# Substitutions in an antibody Fv against a Legionellaceae secreted protein

The target was a secreted protein from Legionellaceae: MKKWMVLAASLMMSNIHAEQSWCGYKDYFRIYSASHPGAVITRGYSDQDVMLQILGPHSFEITDSYQCHAGYALVTVGDDQNNWCVLDIKDGPLINHPVVHASCNGLRYVSTQYDGFNTYSYTIYLD

The starting Fv, numbered sequentially along each chain, was: VH: QVQLVQSGAEVKKPGSSVKVSCKASGGNFKYYTYSWVRQAPGQGLEYLGWIIPIVDRAKYNEKFKGRVTITADKSTSTAYMELSSLRSEDTAVYYCARQSILIGPGLEGLYWGQGTMVTVSS VL: DVVMTQSPLSLPVTLGQPASISCRSSQSLLSEYLPTFLYWFQQRPGQSPRRLIYKVSNRDSGVPDRFSGSGSGTDFTLKISRVEAEDVGVYYCMQDQYLPATFGQGTKLEIK

In silico complex, binder last:
Amino acid sequence: MKKWMVLAASLMMSNIHAEQSWCGYKDYFRIYSASHPGAVITRGYSDQDVMLQILGPHSFEITDSYQCHAGYALVTVGDDQNNWCVLDIKDGPLINHPVVHASCNGLRYVSTQYDGFNTYSYTIYLD
Amino acid sequence: QVQLVQSGAEVKKPGSSVKVSCKASGGNFKYYTYSWVRQAPGQGLEYLGWIIPIVDRAKYNEKFKGRVTITADKSTSTAYMELSSLRSEDTAVYYCARQSILIGPGLEGLYWGQGTMVTVSS
Amino acid sequence: DVVMTQSPLSLPVTLGQPASISCRSSQSLLSEYLPTFLYWFQQRPGQSPRRLIYKVSNRDSGVPDRFSGSGSGTDFTLKISRVEAEDVGVYYCMQDQYLPATFGQGTKLEIK
Repeated sequence: MKKWMVLAASLMMSNIHAEQSWCGYKDYFRIYSASHPGAVITRGYSDQDVMLQILGPHSFEITDSYQCHAGYALVTVGDDQNNWCVLDIKDGPLINHPVVHASCNGLRYVSTQYDGFNTYSYTIYLD
Repeated sequence: QVQLVQSGAEVKKPGSSVKVSCKASGGNFKYYTYSWVRQAPGQGLEYLGWIIPIVDRAKYNEKFKGRVTITADKSTSTAYMELSSLRSEDTAVYYCARQSILIGPGLEGLYWGQGTMVTVSS
Repeated sequence: DVVMTQSPLSLPVTLGQPASISCRSSQSLLSEYLPTFLYWFQQRPGQSPRRLIYKVSNRDSGVPDRFSGSGSGTDFTLKISRVEAEDVGVYYCMQDQYLPATFGQGTKLEIK
């Protein structure tokens, strides 16, 4: 991560107080699969330091606790044909991108890409 | 046919530990969550914690934090719950239960083991 | 975790009369694209819990038709139209839409 990119992100978040602006961020995620469009979010779990909110069949958000503890979210994605992934998502704002580990059947985790138009917005590609 | 077979009853002294096993058959062990729930005599169900073996993550009821350890062995299809620093109020039937991490026909609902009586007496 | 709250916790009932048990979840179990995974269990004295109702309103195999479930969102109800002596026990609601699955405190049904 380049120093100027960290500075630009900090300027966009200037209305967040120091500790809260480093943690308490919302990361927005969209799940996309061209090969399995019927795959939807089915279950969710978050660590006590993370709030997971499922926003729709292909979107969710993760909010860090205001106590600045690193945490995890688990999101399952699947269809009615036994194609699925279990996504283990660690929140890594400003310094690191989100880390996604996937365990899948019939689906394959491809990548997590920063959307570039919204602060802390990402797309998880499954194939 | 889904079966959860738990280890046998145990009698323990205060301050000791107990480890209850829960062997699963039917389905693929790692694609389920395994929960541990207890029931003291004349009381309701009390949740201790759970594990998801596919990602090897456990979470515990805060009441038992520091005393309970939940693990899974994928090679033997067995979940374990260990409760330490036992007290007389830990006397209960301990159940394991499993729930699919997936949604689909035949995957809904919680399946229970037969229970394991743990008696803590001085 | 989703907190499930049952009411009442004790339910004395006269044989042949109706009974109703309420269950409330701390967050909505409503989904635009999935069923609501809300269950009712019966635990008779000295036995493991038995599933009565799955997905809000569907009776499990062998469950008498005097048992019915209803509700949506955060509010759910189990009804017994005519209580029989064999219905004595503790009734639990459970959600398994969000991991981990969580239970209500239980409602003890007794015959007056």

All structures and binding outcomes were computed, and none was tested experimentally.

## The first and second CDR loops

The first mutant combined heavy-chain K59E with light-chain Y33N. Lys59 had touched target Tyr45, while Tyr33 had contacted target Val40, Ile41, Gly56 and Pro57. With these substitutions, the target was predicted to be held about as tightly, and the start remained the baseline. The pose shifted, and hydrogen bonds from Glu59 to target Tyr72 and from Asn33 to the target Ile54 backbone may have offset the lost contacts.

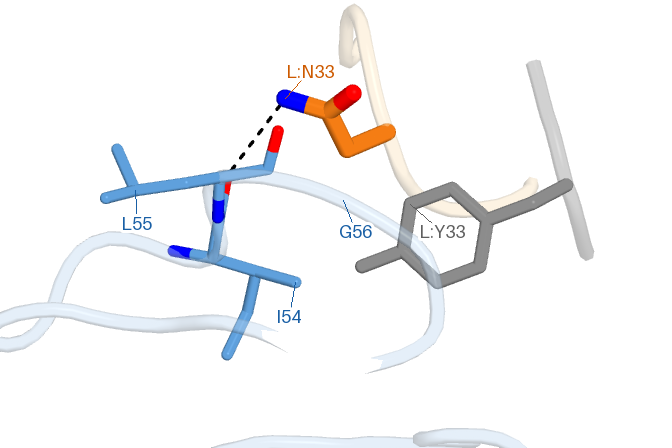
Light-chain Y33N is shown with the old side chain gray, the new one orange, and target Ile54, Leu55 and Gly56 blue. The close-ups each come from a single predicted structure, whose polar contacts are dashed; the text follows the consensus of the predictions, so the two can differ.

Heavy-chain Y31K and G104L replaced a tyrosine resting on target Trp84 and a glycine without steady contact. Predicted binding improved, and this mutant became the baseline. In a shifted pose, Lys31 still lay against Trp84 and added a hydrogen bond to target Asn105, a plausible source of the gain. Leu104 found no steady partner.

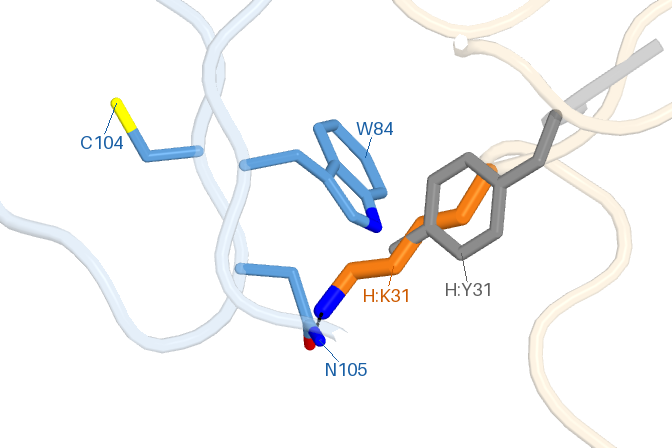
Heavy-chain Y31K is shown beside target Trp84, Cys104 and Asn105.

Heavy-chain W50Y and light-chain L34Q altered residues touching target Tyr45 and Thr42, respectively. Relative to the baseline, modelled binding deteriorated sharply. Tyr50 retained Tyr45, and Gln34 hydrogen-bonded to the Thr42 backbone, but heavy-chain Ile101 left target Trp84. Reduced hydrophobic packing may have outweighed the new bond.

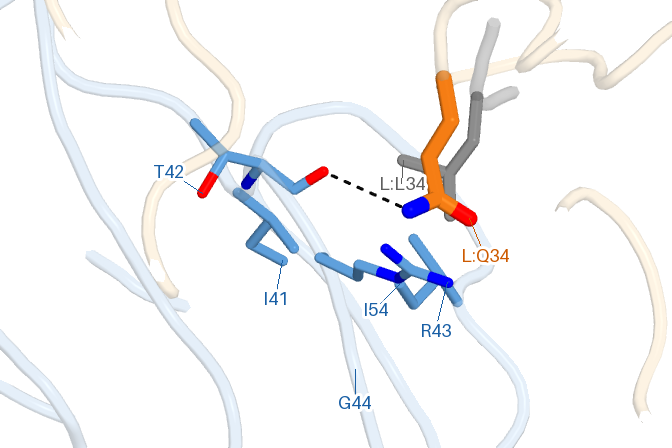
Light-chain L34Q is shown near target Thr42, Arg43 and Ile54.

## Contacts around target Tyr45, Tyr72 and Trp84

Heavy-chain I103G removed a side chain that only grazed target Arg43, and light-chain L99E replaced one lying against target Tyr45. Carrying both, the Fv was predicted to attach more firmly and became the baseline. Glu99 kept the Tyr45 contact and Gly103 had no steady partner, so the contacts did not explain the gain.

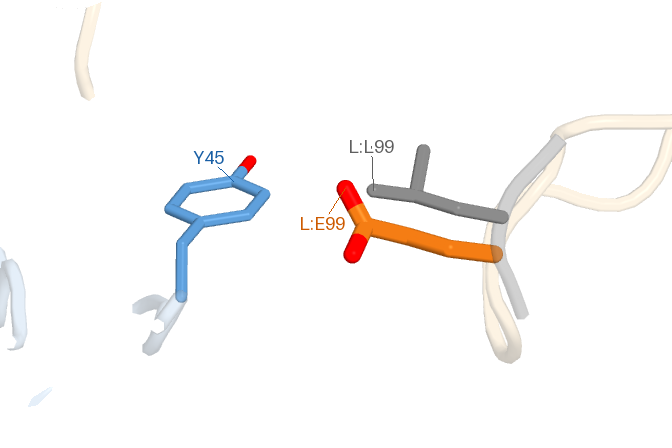
Light-chain L99E is shown beside target Tyr45.

Heavy-chain R57D was paired with light-chain Y33H. Arg57 had lain across target Tyr72 and Leu74 and formed a salt bridge with Asp88, while Tyr33 by then hydrogen-bonded to the target Leu55 backbone. The prediction classed this mutant as strongly affinity-reducing. His33 preserved the backbone bond, and Asp57 bonded to Tyr72, leaving the lost salt bridge as the likelier cause.

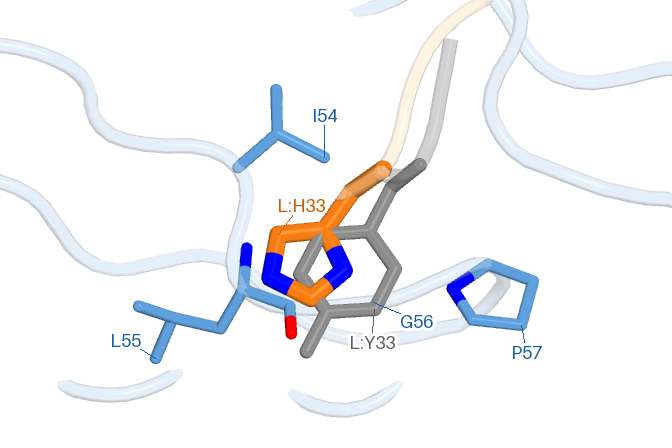
Light-chain Y33H is shown with target Ile54, Leu55, Gly56 and Pro57.

Heavy-chain K31F and R57L replaced the polar partners of target Asn105 and Asp88. Had they been adopted, the predicted hold on the target would have been far weaker. Phe31 still met target Trp84, and Leu57 met target Tyr72 and Leu74, suggesting that packing could not replace the hydrogen bond and salt bridge.

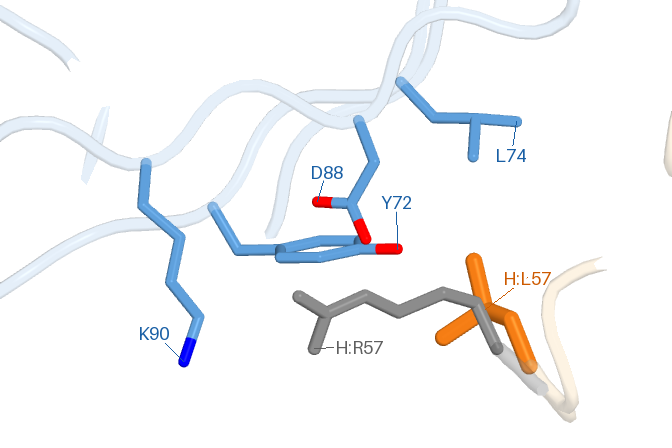
Heavy-chain R57L is shown among target Tyr72, Leu74, Asp88 and Lys90.

Heavy-chain I101M accompanied light-chain F37M. Ile101 had touched target Trp84 and Val86, and Phe37 target Arg43. Computed binding worsened. Met37 retained Arg43, but Met101 kept only Val86, and light-chain Tyr33 lost its backbone hydrogen bond. Flexible methionines may have fitted less snugly than the branched and aromatic originals.

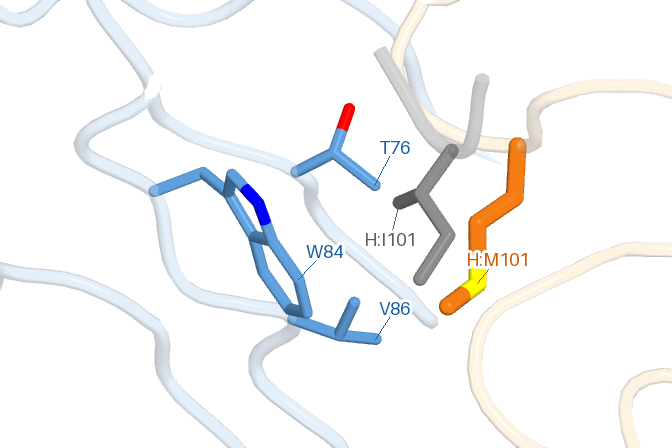
Heavy-chain I101M is shown near target Thr76, Trp84 and Val86.

Heavy-chain K31Y and light-chain E99L restored the starting residues at positions touching target Trp84 and Asn105, and target Tyr45, respectively. Against the baseline, predicted binding deteriorated greatly. Both kept their aromatic neighbours, but the Asn105 bond vanished and heavy-chain Ile101 left Trp84. Those losses probably contributed, although the reversions were not tested separately.

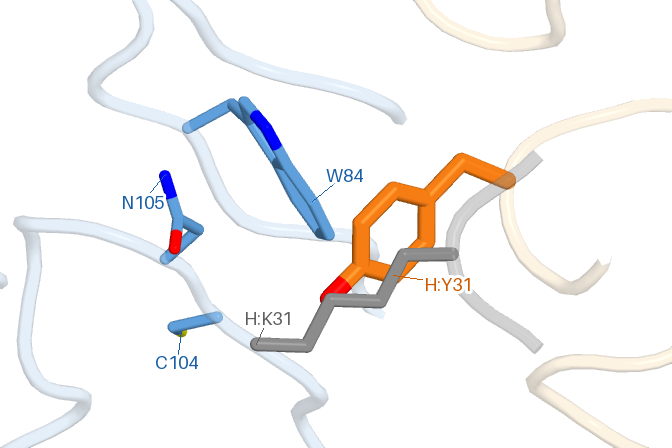
Heavy-chain K31Y is shown beside target Trp84, Cys104 and Asn105.

Heavy-chain I54Q and R57N changed the isoleucine touching target Ser103 and the arginine paired with target Asp88. This Fv was expected to attach far less firmly. It could not be placed reliably on the target, so its contacts were unknown, though neutral asparagine cannot form a salt bridge.

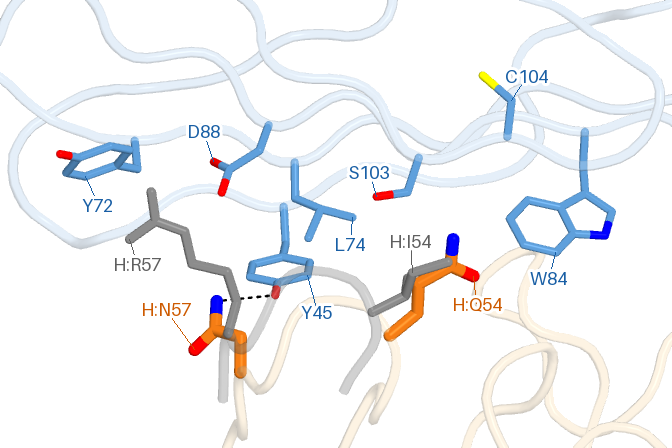
Heavy-chain I54Q and R57N are shown with target Tyr72, Leu74, Asp88 and Ser103.

## The heavy-chain CDR3 loop and its surroundings

Heavy-chain K31W and I101W enlarged residues that both touched target Trp84. The mutant was computed to be strongly affinity-reducing. Trp31 reached target Asn105 without hydrogen bonding, while Trp101 left target Trp84 and Val86 for Arg43, Gly44, Tyr45 and Leu74. Tryptophan may have been too bulky for the isoleucine's site.

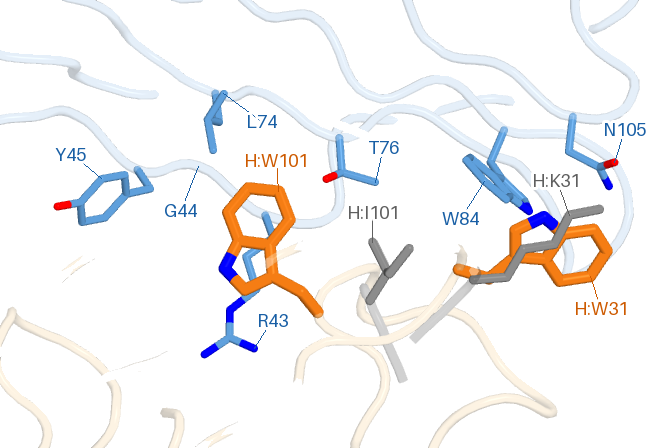
Heavy-chain K31W and I101W are shown with target Arg43, Tyr45, Trp84 and Asn105.

Heavy-chain L102H and L104R replaced a leucine touching target Thr76 and another without steady contact. The target was predicted to be held about equally tightly, and the baseline stayed. His102 met target Thr42 and Trp84, and Arg104 reached target Asn82, apparently an even exchange.

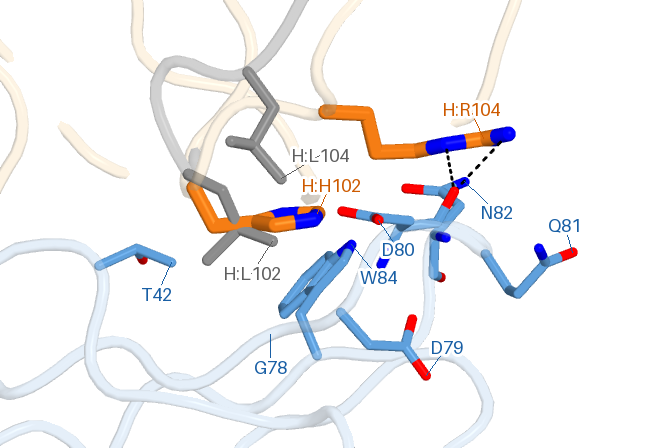
Heavy-chain L102H and L104R are shown near target Thr42, Asn82 and Trp84.

Heavy-chain N28D and L102P changed an asparagine with no steady partner and the same leucine on target Thr76. Modelled binding improved, and both substitutions entered the baseline. Pro102 made backbone hydrogen bonds to target Thr42 and Thr76 and nestled against Arg43 and Tyr45, while heavy-chain Leu104 gained target Gly78. Proline may have fixed the loop in a favorable shape, although Asp28, still without steady contact, could have contributed.

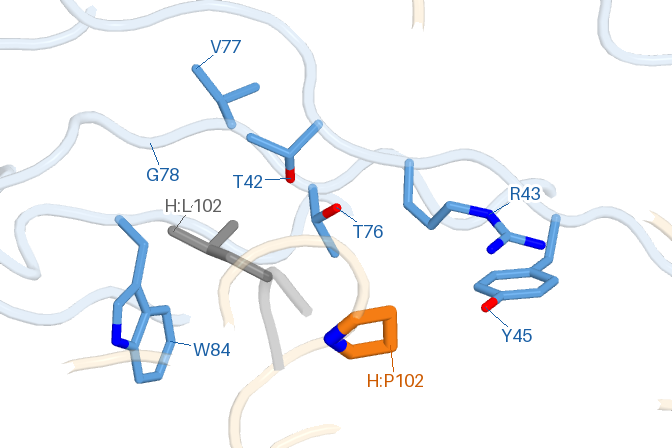
Heavy-chain L102P is shown among target Thr42, Arg43, Tyr45 and Thr76.

Heavy-chain R57V and P102W replaced the partner of target Asp88 and this newly introduced proline. Relative to the baseline, predicted binding fell steeply. Val57 kept target Tyr72 and Leu74 without the salt bridge, and Trp102 kept the bond to target Thr76 but not Thr42. Either loss could have mattered.

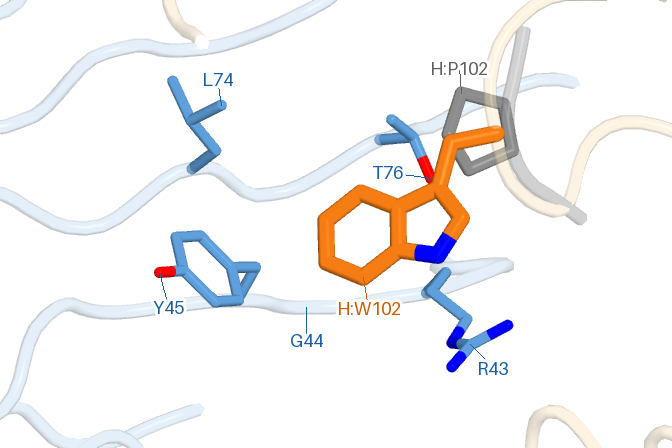
Heavy-chain P102W is shown near target Arg43, Gly44, Tyr45 and Thr76.

Heavy-chain K31T and light-chain Y33V shortened residues that hydrogen-bonded to target Asn105 and Leu55, respectively. Carrying them, the Fv was predicted to attach less firmly. Thr31 touched target Trp84, and Val33 target Ile54 and Gly56. Both hydrogen bonds disappeared, as did that from heavy-chain Pro102 to target Thr42, which likely explained the decline.

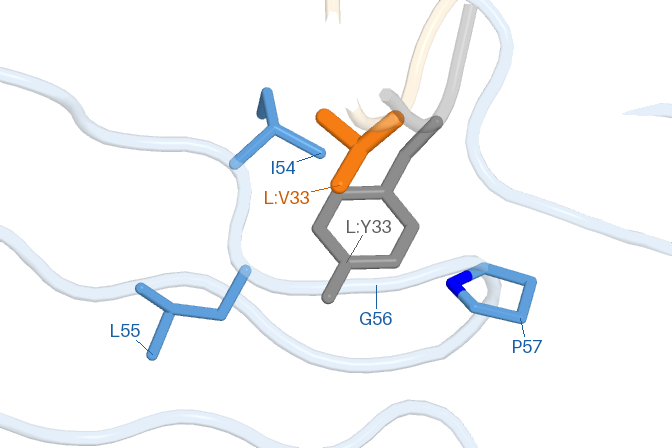
Light-chain Y33V is shown with target Ile54, Leu55, Gly56 and Pro57.

Heavy-chain P102E and light-chain D96E altered residues that met target Arg43 through packing and a backbone hydrogen bond, respectively. The prediction classed the mutant as affinity-reducing. Glu96 added a salt bridge to Arg43, but Glu102 lost target Thr42, Tyr45 and Thr76, which probably cost more than the bridge supplied.

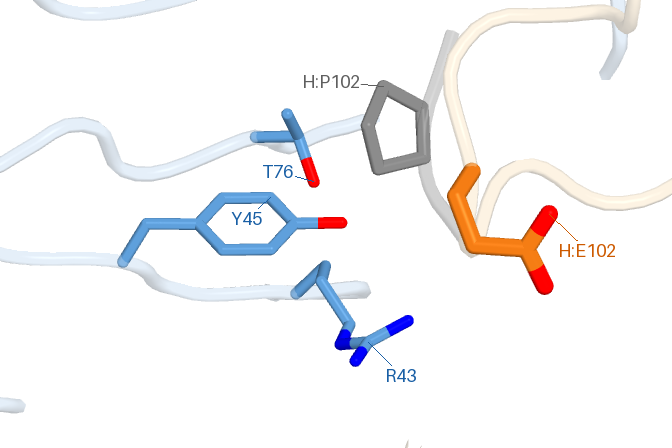
Heavy-chain P102E is shown beside target Arg43, Tyr45 and Thr76.

Heavy-chain L104Y was combined with light-chain F37P. Leu104 had contacted target Thr42, Gly78 and Trp84, and Phe37 target Arg43. With these substitutions, the target was expected to be held far more weakly. Tyr104 touched Thr42 and Arg43 instead, Pro37 scarcely reached Arg43, and heavy-chain Pro102 lost its bond to target Thr76. The substitutions may have unsettled the loops around Arg43.

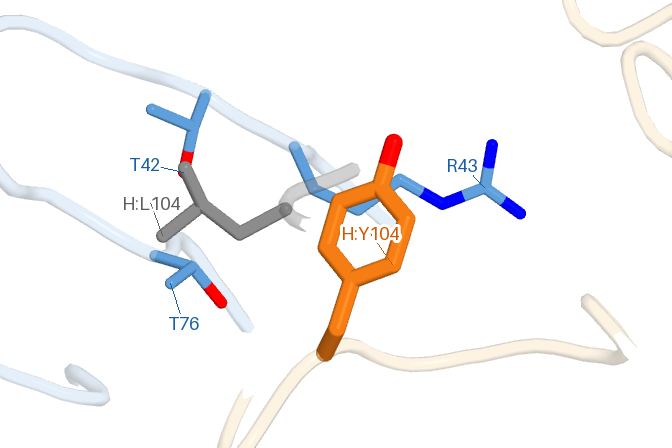
Heavy-chain L104Y is shown near target Thr42, Arg43 and Thr76.

## The whole interface

The best design carried heavy-chain N28D, Y31K, L102P, I103G and G104L with light-chain L99E. Its interface was modelled with confidence, and its predicted binding was far better than that of the start.

Its sequence was: VH: QVQLVQSGAEVKKPGSSVKVSCKASGGDFKKYTYSWVRQAPGQGLEYLGWIIPIVDRAKYNEKFKGRVTITADKSTSTAYMELSSLRSEDTAVYYCARQSIPGLPGLEGLYWGQGTMVTVSS VL: DVVMTQSPLSLPVTLGQPASISCRSSQSLLSEYLPTFLYWFQQRPGQSPRRLIYKVSNRDSGVPDRFSGSGSGTDFTLKISRVEAEDVGVYYCMQDQYEPATFGQGTKLEIK

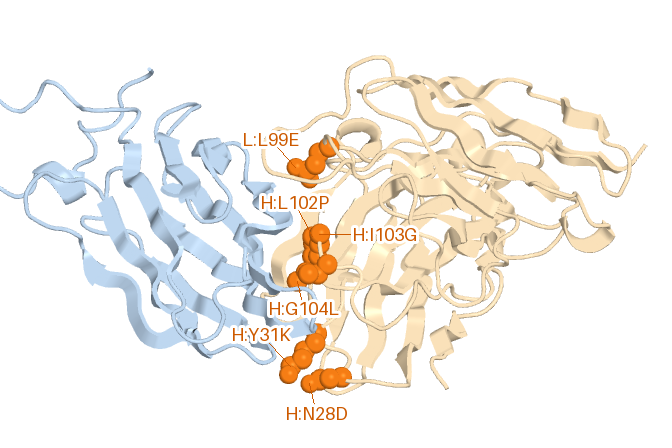
The final complex is shown with the target pale blue, the Fv pale orange and the substituted side chains as orange spheres.

The predictions favored long, basic heavy-chain residues that combined packing with a polar bond: Lys31 at target Trp84 and Asn105, and Arg57 at target Tyr72, Leu74 and Asp88. In heavy-chain CDR3, they favored branched Ile101 against target Trp84 and Val86, rigid Pro102 at target Thr42 and Thr76, and aliphatic Leu104 beside target Gly78. Aromatic heavy-chain Trp50 and light-chain Phe37 covered target Tyr45 and Arg43, respectively, and light-chain Glu99 also met Tyr45. Light-chain position 33 appeared to suit a side chain able to hydrogen-bond to the target backbone.

The predictions disfavored replacing heavy-chain Lys31, Arg57 or Pro102, placing large aromatics at heavy-chain positions 101, 102 or 104, and giving up polar bonds for packing alone. Because every mutant carried paired substitutions, these single-position preferences remained inferences.